Biochemist: The target is a peroxiredoxin from the Terrabacteria group: MSDQSLHELPPDLPAPEDDGAADGLEGRAVPAIALESTTGEKVDLATAGQGTLVVYVYPRTGTPGQPLPPGWQQAPGAFGCTAENCAFRDHARQLAEVGARVLGVSAQPLGEQLEFAAREQMPYPLLNDSRLALAETLALPTFEIAGMRLYRRLTFVAHRGKIERVFYPVFPPDEHPRDVVAWLAERKLR

The starting design is a 64-residue minibinder: MKENLKEGLKKLKEEYKAYKRALKKYEERYKRGEISEKFFKRFEKMYQKFKEEYEEELEKLENQ

In silico complex, binder last:
């Protein structure tokens, strides 16, 4: 297995295609779903979404020095969760300056998110949806790999309890947070 | 032990290792004064709850 850095994107990653799975999402109410988080507190998405909220949904962060699941680099959109999370972390101040709170969501085991958040010093909660409640409620797209059912990479921006913008598919994952900041900054000027 | 039960235990064991790695990092930060006692204690409770669940699942699998 490759010892490749999880912070670097391999060359030639397959880009995900827009399969239309997010087409019905814009305009929908943010569901009243409380999720466990890396801070030990539950976070209710409807409550968090009363203001301006960025929710990025990602497959699964890896652990440095551990092998990637079989087929991971060949699955469109799967690789890059560490890069995406770290890029959102690095833009957290810019997001706050444009009035947005940011939260990450994954269906991976909570212990993995806790380890990642501790290791990478994430300054905001990562939310656990191993029960796939958002997939059930919002029909968020998932895929199966290596015996796991995981979310496809997607970001939505909620404002005043409704989903205002959806980014799907997300690619490349490390540049995506800059695009979200830019969109919010442009929105604020309008 | 059936293959499904062994796979489930392997996944649970890996998650337990992840909790332990997180605990080590937060313990170090707490000793350095970088996180509050309240936050550290909340994390310790999460860790202890998972540890108990892991031990229960391990016992169930050993009795199968």
């Amino acid at each position: 297995m490759s010892d490749q850095s999880l912070h670097e994107l391999p060359p030639d990653l397959p880009a995900p295609e827009d399969d239309g799975a997010a087409d019905g999402l814009e305009g929908r109410a943010v569901p009243a779903i409380a999720l466990e988080s890396t801070t030990g507190e539950k976070v209710d998405l409807a409550t968090a979404g009363q203001g301006t909220l960025v929710v990025y949904v990602y497959p699964r962060t890896g652990t440095p020095g551990q092998p990637l699941p079989p087929g991971w680099q060949q699955a469109p959109g799967a690789f890059g969760c560490t890069a995406e999370n770290c890029a959102f972390r690095d833009h957290a101040r810019q997001l706050a300056e444009v009035g947005a709170r940011v939260l990450g969501v994954s269906a991976q085991p909570l212990g993995e998110q806790l380890e990642f958040a501790a290791r990478e010093q994430m300054p905001y909660p990562l939310l656990n949806d191993s029960r796939l409640a958002l997939a059930e409620t919002l029909a968020l797209p998932t895929f199966e790999i290596a015996g796991m059912r995981l979310y496809r990479r997607l970001t939505f921006v909620a404002h005043r309890g409704k989903i205002e913008r959806v980014f799907y598919p997300v690619f490349p994952p490390d540049e995506h947070p800059r695009d979200v900041v830019a969109w919010l900054a442009e929105r604020k000027l309008r | 032990m059936k293959e499904n039960l062994k796979e489930g235990l392997k996944k649970l064991k890996e998650e337990y290792k992840a909790y332990k790695r997180a605990l080590k990092k937060y313990e170090e930060r707490y000793k350095r004064g970088e996180i509050s006692e309240k936050f550290f204690k909340r994390f310790e409770k999460m860790y202890q709850k998972f540890k108990e669940e892991y031990e229960e699942e391990l016992e169930k699998l050993e009795n199968q």

Where do they meet?

Structural biologist: The binder's first helix lies along the target's P109 to Q121, a mostly helical stretch. Its second helix reaches the target's L114 and the loop from T39 to E41. All structures and binding effects here come from computation rather than measurement.

Biochemist: Does F43G, in the binder's second helix, improve complementarity with the target?

Structural biologist: No, predicted binding worsens sharply. F43 rests against the target's L114, and with glycine no reliable binding mode emerges. Glycine removes that hydrophobic cover and may also loosen the helix.

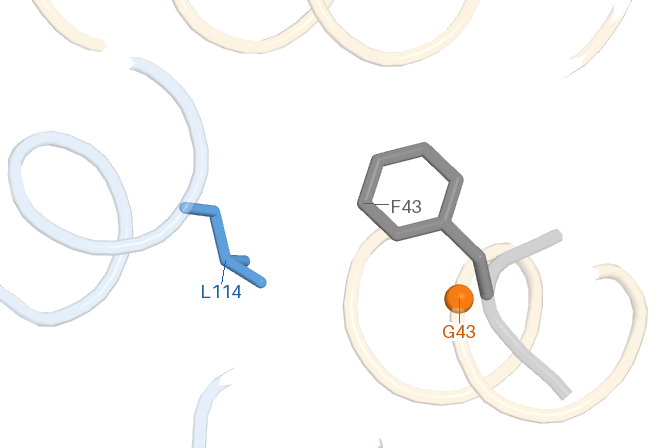
F43G beside the target's L114, with the old side chain gray, the new one orange and target residues blue. Here and below, any dashes link polar atoms that lie close in one sampled model; the discussion ignores those that don't recur across predictions.

Biochemist: How does Y19H, in the first helix, look for binding?

Structural biologist: Very poor in the prediction. Y19 lies across the target's G111 and L114, whereas the histidine variant cannot be placed with confidence. A smaller, more polar ring probably suits this nonpolar patch less well.

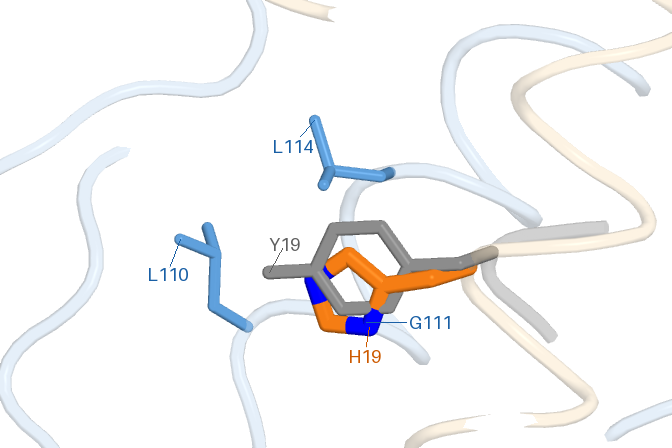
Y19H with the target's L110, G111 and L114.

Biochemist: Would you expect R42M, in the second helix, to help the binder engage?

Structural biologist: No, it should hinder engagement severely. R42 hydrogen-bonds to the target's T39 backbone, touches G40 and forms a salt bridge with E41. Methionine can make neither polar interaction, but its complex is too uncertain to show whether that is the cause.

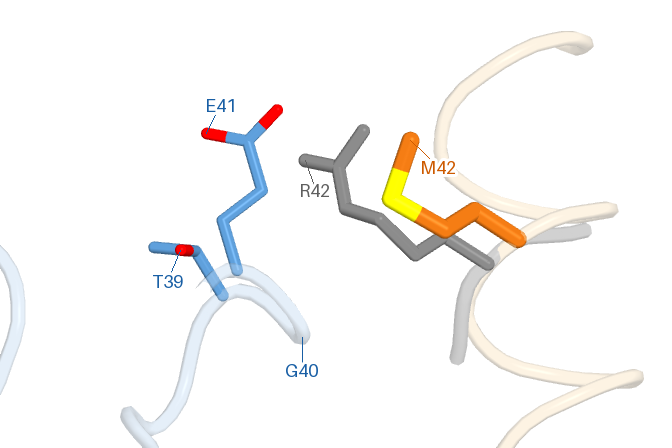
R42M laid onto the earlier design's pose, near the target's T39, G40 and E41.

Biochemist: Were the binder to carry R42K, how would it fare against the incumbent?

Structural biologist: Likely far worse. Lysine keeps the positive charge that pairs with the target's E41, yet no dependable pose results. Charge alone apparently cannot stand in for arginine.

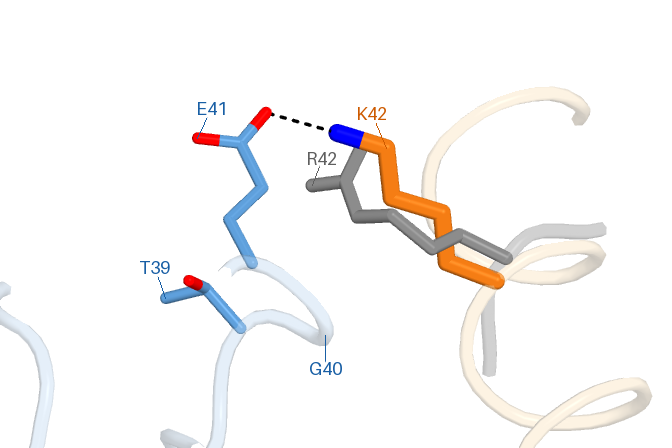
R42K near the target's T39, G40 and E41.

Biochemist: Does E15Q, in the first helix, improve the fit?

Structural biologist: No, computed binding worsens. E15 touches the target's P109 and G111 and hydrogen-bonds to the backbone of L110 and G111, while glutamine retains only the P109 contact. Backbone NH groups at the start of a helix welcome a carboxylate, so the neutral amide is plausibly a weaker partner.

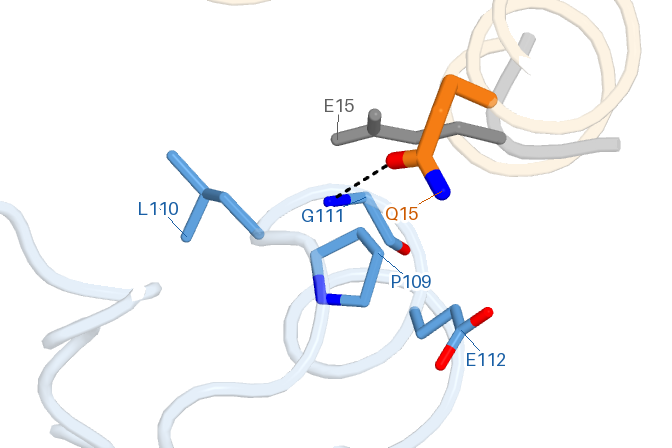
E15Q with the target's P109, L110, G111 and E112.

Biochemist: How does A18I look, one turn along?

Structural biologist: Poor; modelled binding deteriorates greatly. A18 sits against the target's E115, and the isoleucine candidate finds no convincing pose. A branched side chain may be too bulky where the helices approach closely.

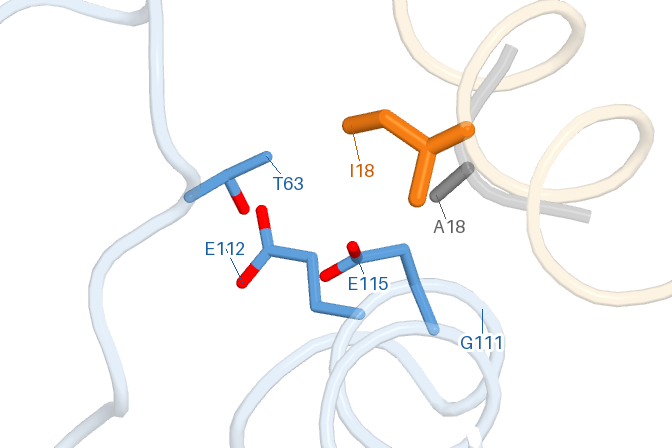
A18I with the target's T63, G111, E112 and E115.

Biochemist: Would you expect E15L to help?

Structural biologist: No, it should hinder engagement badly. Leucine cannot make glutamate's hydrogen bonds and instead meets the target's T63 and Q66. The binder's Y19 gains a hydrogen bond to the target's G111 backbone, but R21 stops resting on the target's E115 and R29 leaves its A118 and Q121. The binder seems to shift without its anchor.

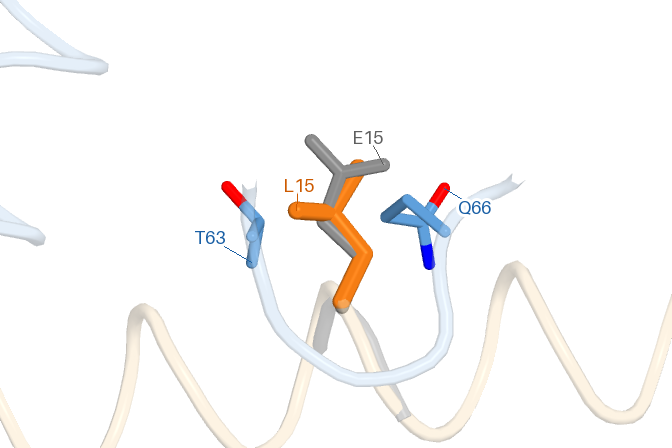
E15L near the target's T63 and Q66, with the old binder laid onto the new pose.

Biochemist: With K25I in the first helix, how would it fare?

Structural biologist: Likely better, so this becomes the incumbent. Both side chains contact the target's A118 and R119. Isoleucine presumably suits the alanine's methyl group and avoids putting a positive charge beside the arginine. The gain comes even though the binder's R29 loses the target's A118 and Q121, while A18 trades the target's E115 for G111.

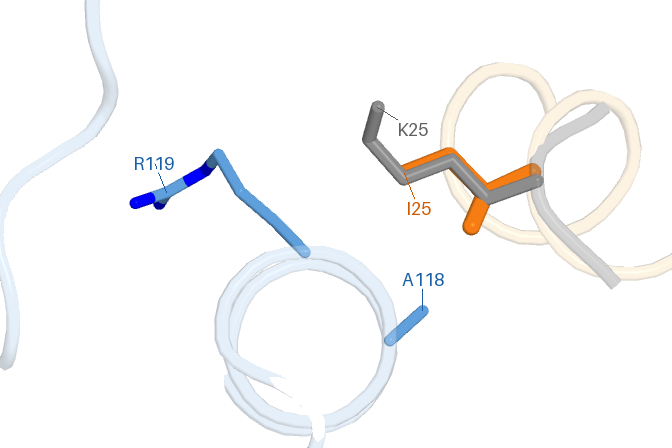
K25I beside the target's A118 and R119.

Biochemist: On that background, does E15D improve complementarity?

Structural biologist: No, predicted binding worsens. Aspartate still touches the target's P109 and G111, but its backbone hydrogen bonds move to G111 and E112. The binder's Y19 picks up the target's L110, while R21 loses its salt bridge to the target's E115. Glutamate's reach seems to matter along with its charge.

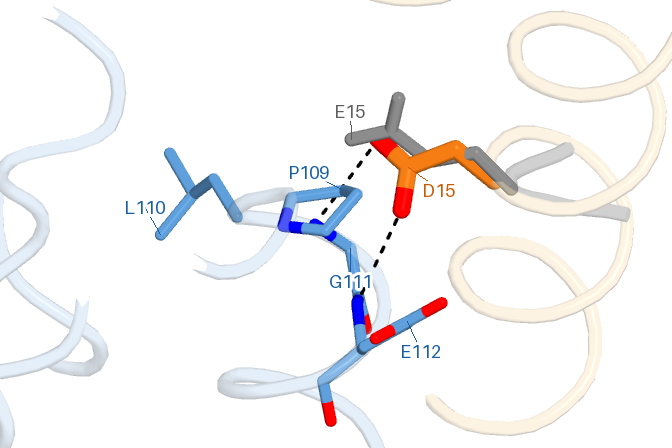
E15D with the target's P109, L110, G111 and E112.

Biochemist: How does F39T, in the second helix, look?

Structural biologist: Unremarkable, with predicted binding about the same, so the incumbent stays. The phenylalanine leans on the target's T39, whereas threonine makes no lasting contact. The binder's R42 also lets go of the target's E41, salt bridge included, suggesting these contacts contribute little here.

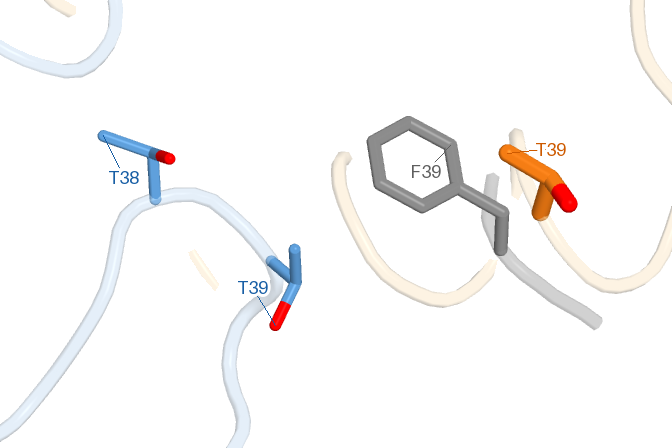
The binder's F39T near the target's T38 and T39.

Biochemist: Would you expect K45R, on the same helix, to help?

Structural biologist: No, modelled engagement seems unaffected, and the substitution is not kept. Neither side chain holds on to the target. The binder's E15 stops nestling against the target's G111, and R21 loses its bridge to the target's E115, at no evident cost.

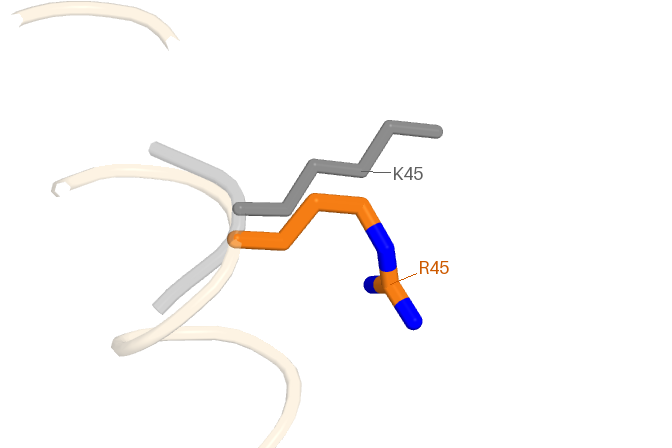
K45R, with no target residue close enough to be drawn.

Biochemist: Were the binder to carry R42L, how would it compare?

Structural biologist: Likely on par with the incumbent, which stays. Leucine gives up arginine's hydrogen bond and salt bridge, only grazing the target's T39 and E41. The binder's R29 and M46 gain the target's Q121 and L110, respectively, while A18 and A22 lose its G111 and L114. Arginine thus appears dispensable here. The contacts don't explain why methionine and lysine fare so much worse, though those candidates lack K25I.

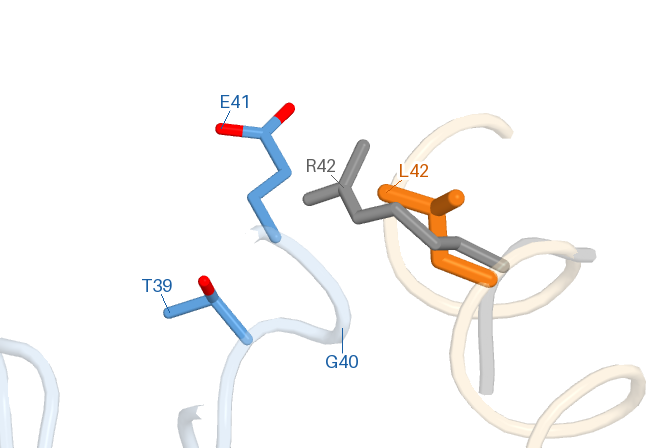
R42L near the target's T39, G40 and E41.

Biochemist: Does M46E, in the second helix, improve the fit?

Structural biologist: No, computed binding falls steeply. Methionine lies against the target's G40 and L114, while glutamate keeps no stable contact. A carboxylate is probably too costly to bury against that nonpolar surface.

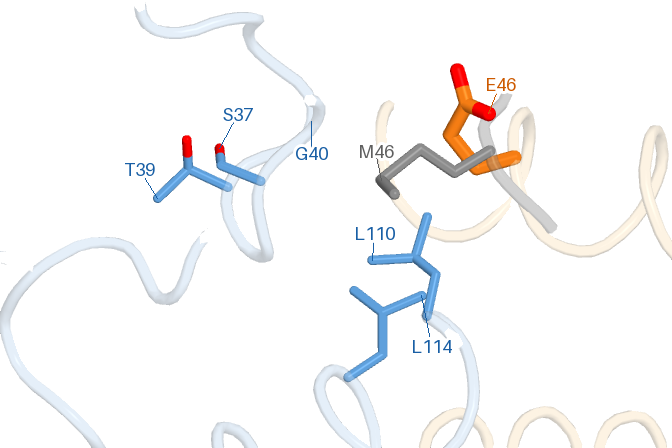
M46E with the target's S37, T39, G40, L110 and L114.

Biochemist: How does F43I look?

Structural biologist: Promising: predicted binding improves, making this the incumbent. Isoleucine keeps phenylalanine's contact with the target's L114. The binder's M46 now reaches the target's L110 too, while A18 loses its touch on the target's G111. Taken with glycine's result, this suggests the position needs hydrophobic bulk, and a compact side chain may let the neighbors settle better.

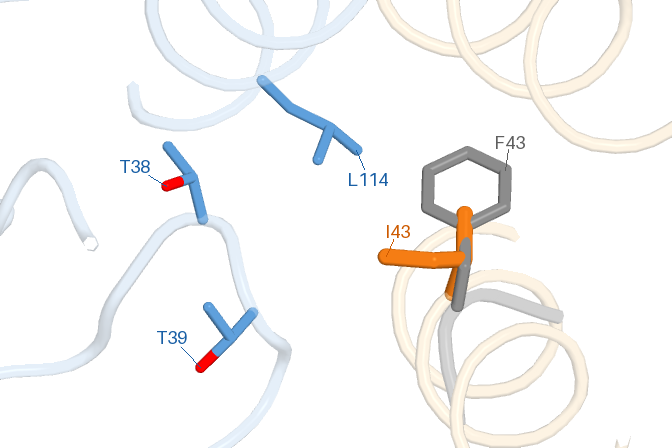
F43I with the target's T38, T39 and L114.

Biochemist: Would you expect Y19H to help on this background?

Structural biologist: No, it should hinder engagement, though less severely than before. Histidine keeps tyrosine's contacts with the target's G111 and L114. The binder's A18 regains the target's G111, but E15 no longer nestles against it, and R21 loses the target's E115 entirely. The larger ring may help seat the whole helix.

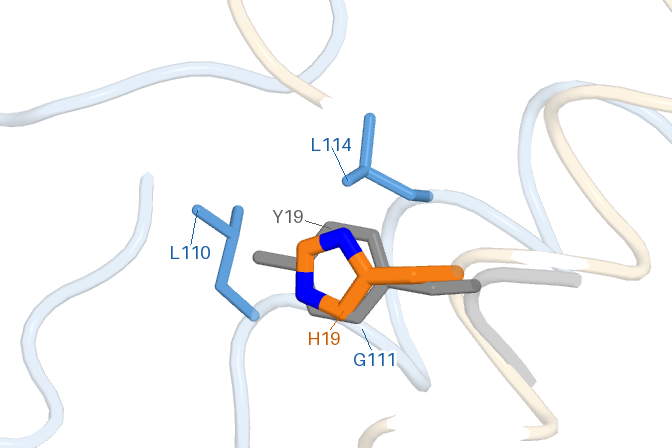
Y19H with the target's L110, G111 and L114.

Biochemist: Which design comes out best overall?

Structural biologist: K25I/F43I, with a confidently modelled interface and far better predicted binding than the start: MKENLKEGLKKLKEEYKAYKRALKIYEERYKRGEISEKFFKRIEKMYQKFKEEYEEELEKLENQ

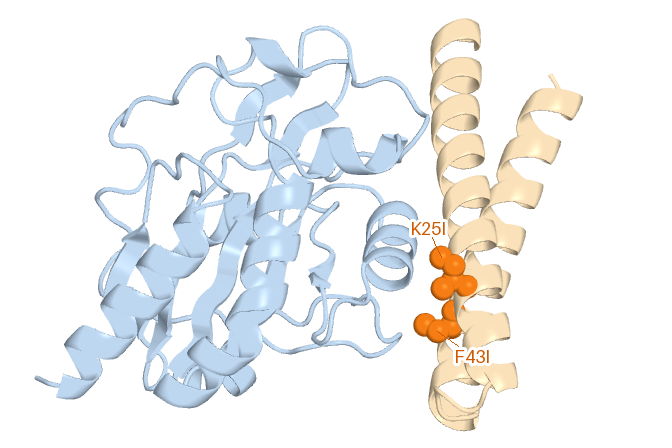
The final complex, with the target pale blue, the binder pale orange and the side chains that differ from the start as orange spheres.

Biochemist: What does this target want from a binder?

Structural biologist: The predictions favor hydrophobic cover around the target's L114, from the binder's Y19, A22, I43 and M46, plus isoleucine at 25 against the target's A118 and R119. They favor glutamate at 15 for the target's L110 and G111 backbone, and small alanine at 18. The binder's R21 pairs with the target's E115 and R29 bonds to its A118 backbone, though neither is varied directly. Positions 39 and 45 tolerate the substitutions tried, and 42 takes arginine or, alongside I25, leucine.

They disfavor glycine at 43, histidine at 19, isoleucine at 18, glutamate at 46, methionine or lysine at 42 in the starting design, and shortening or neutralizing the glutamate at 15.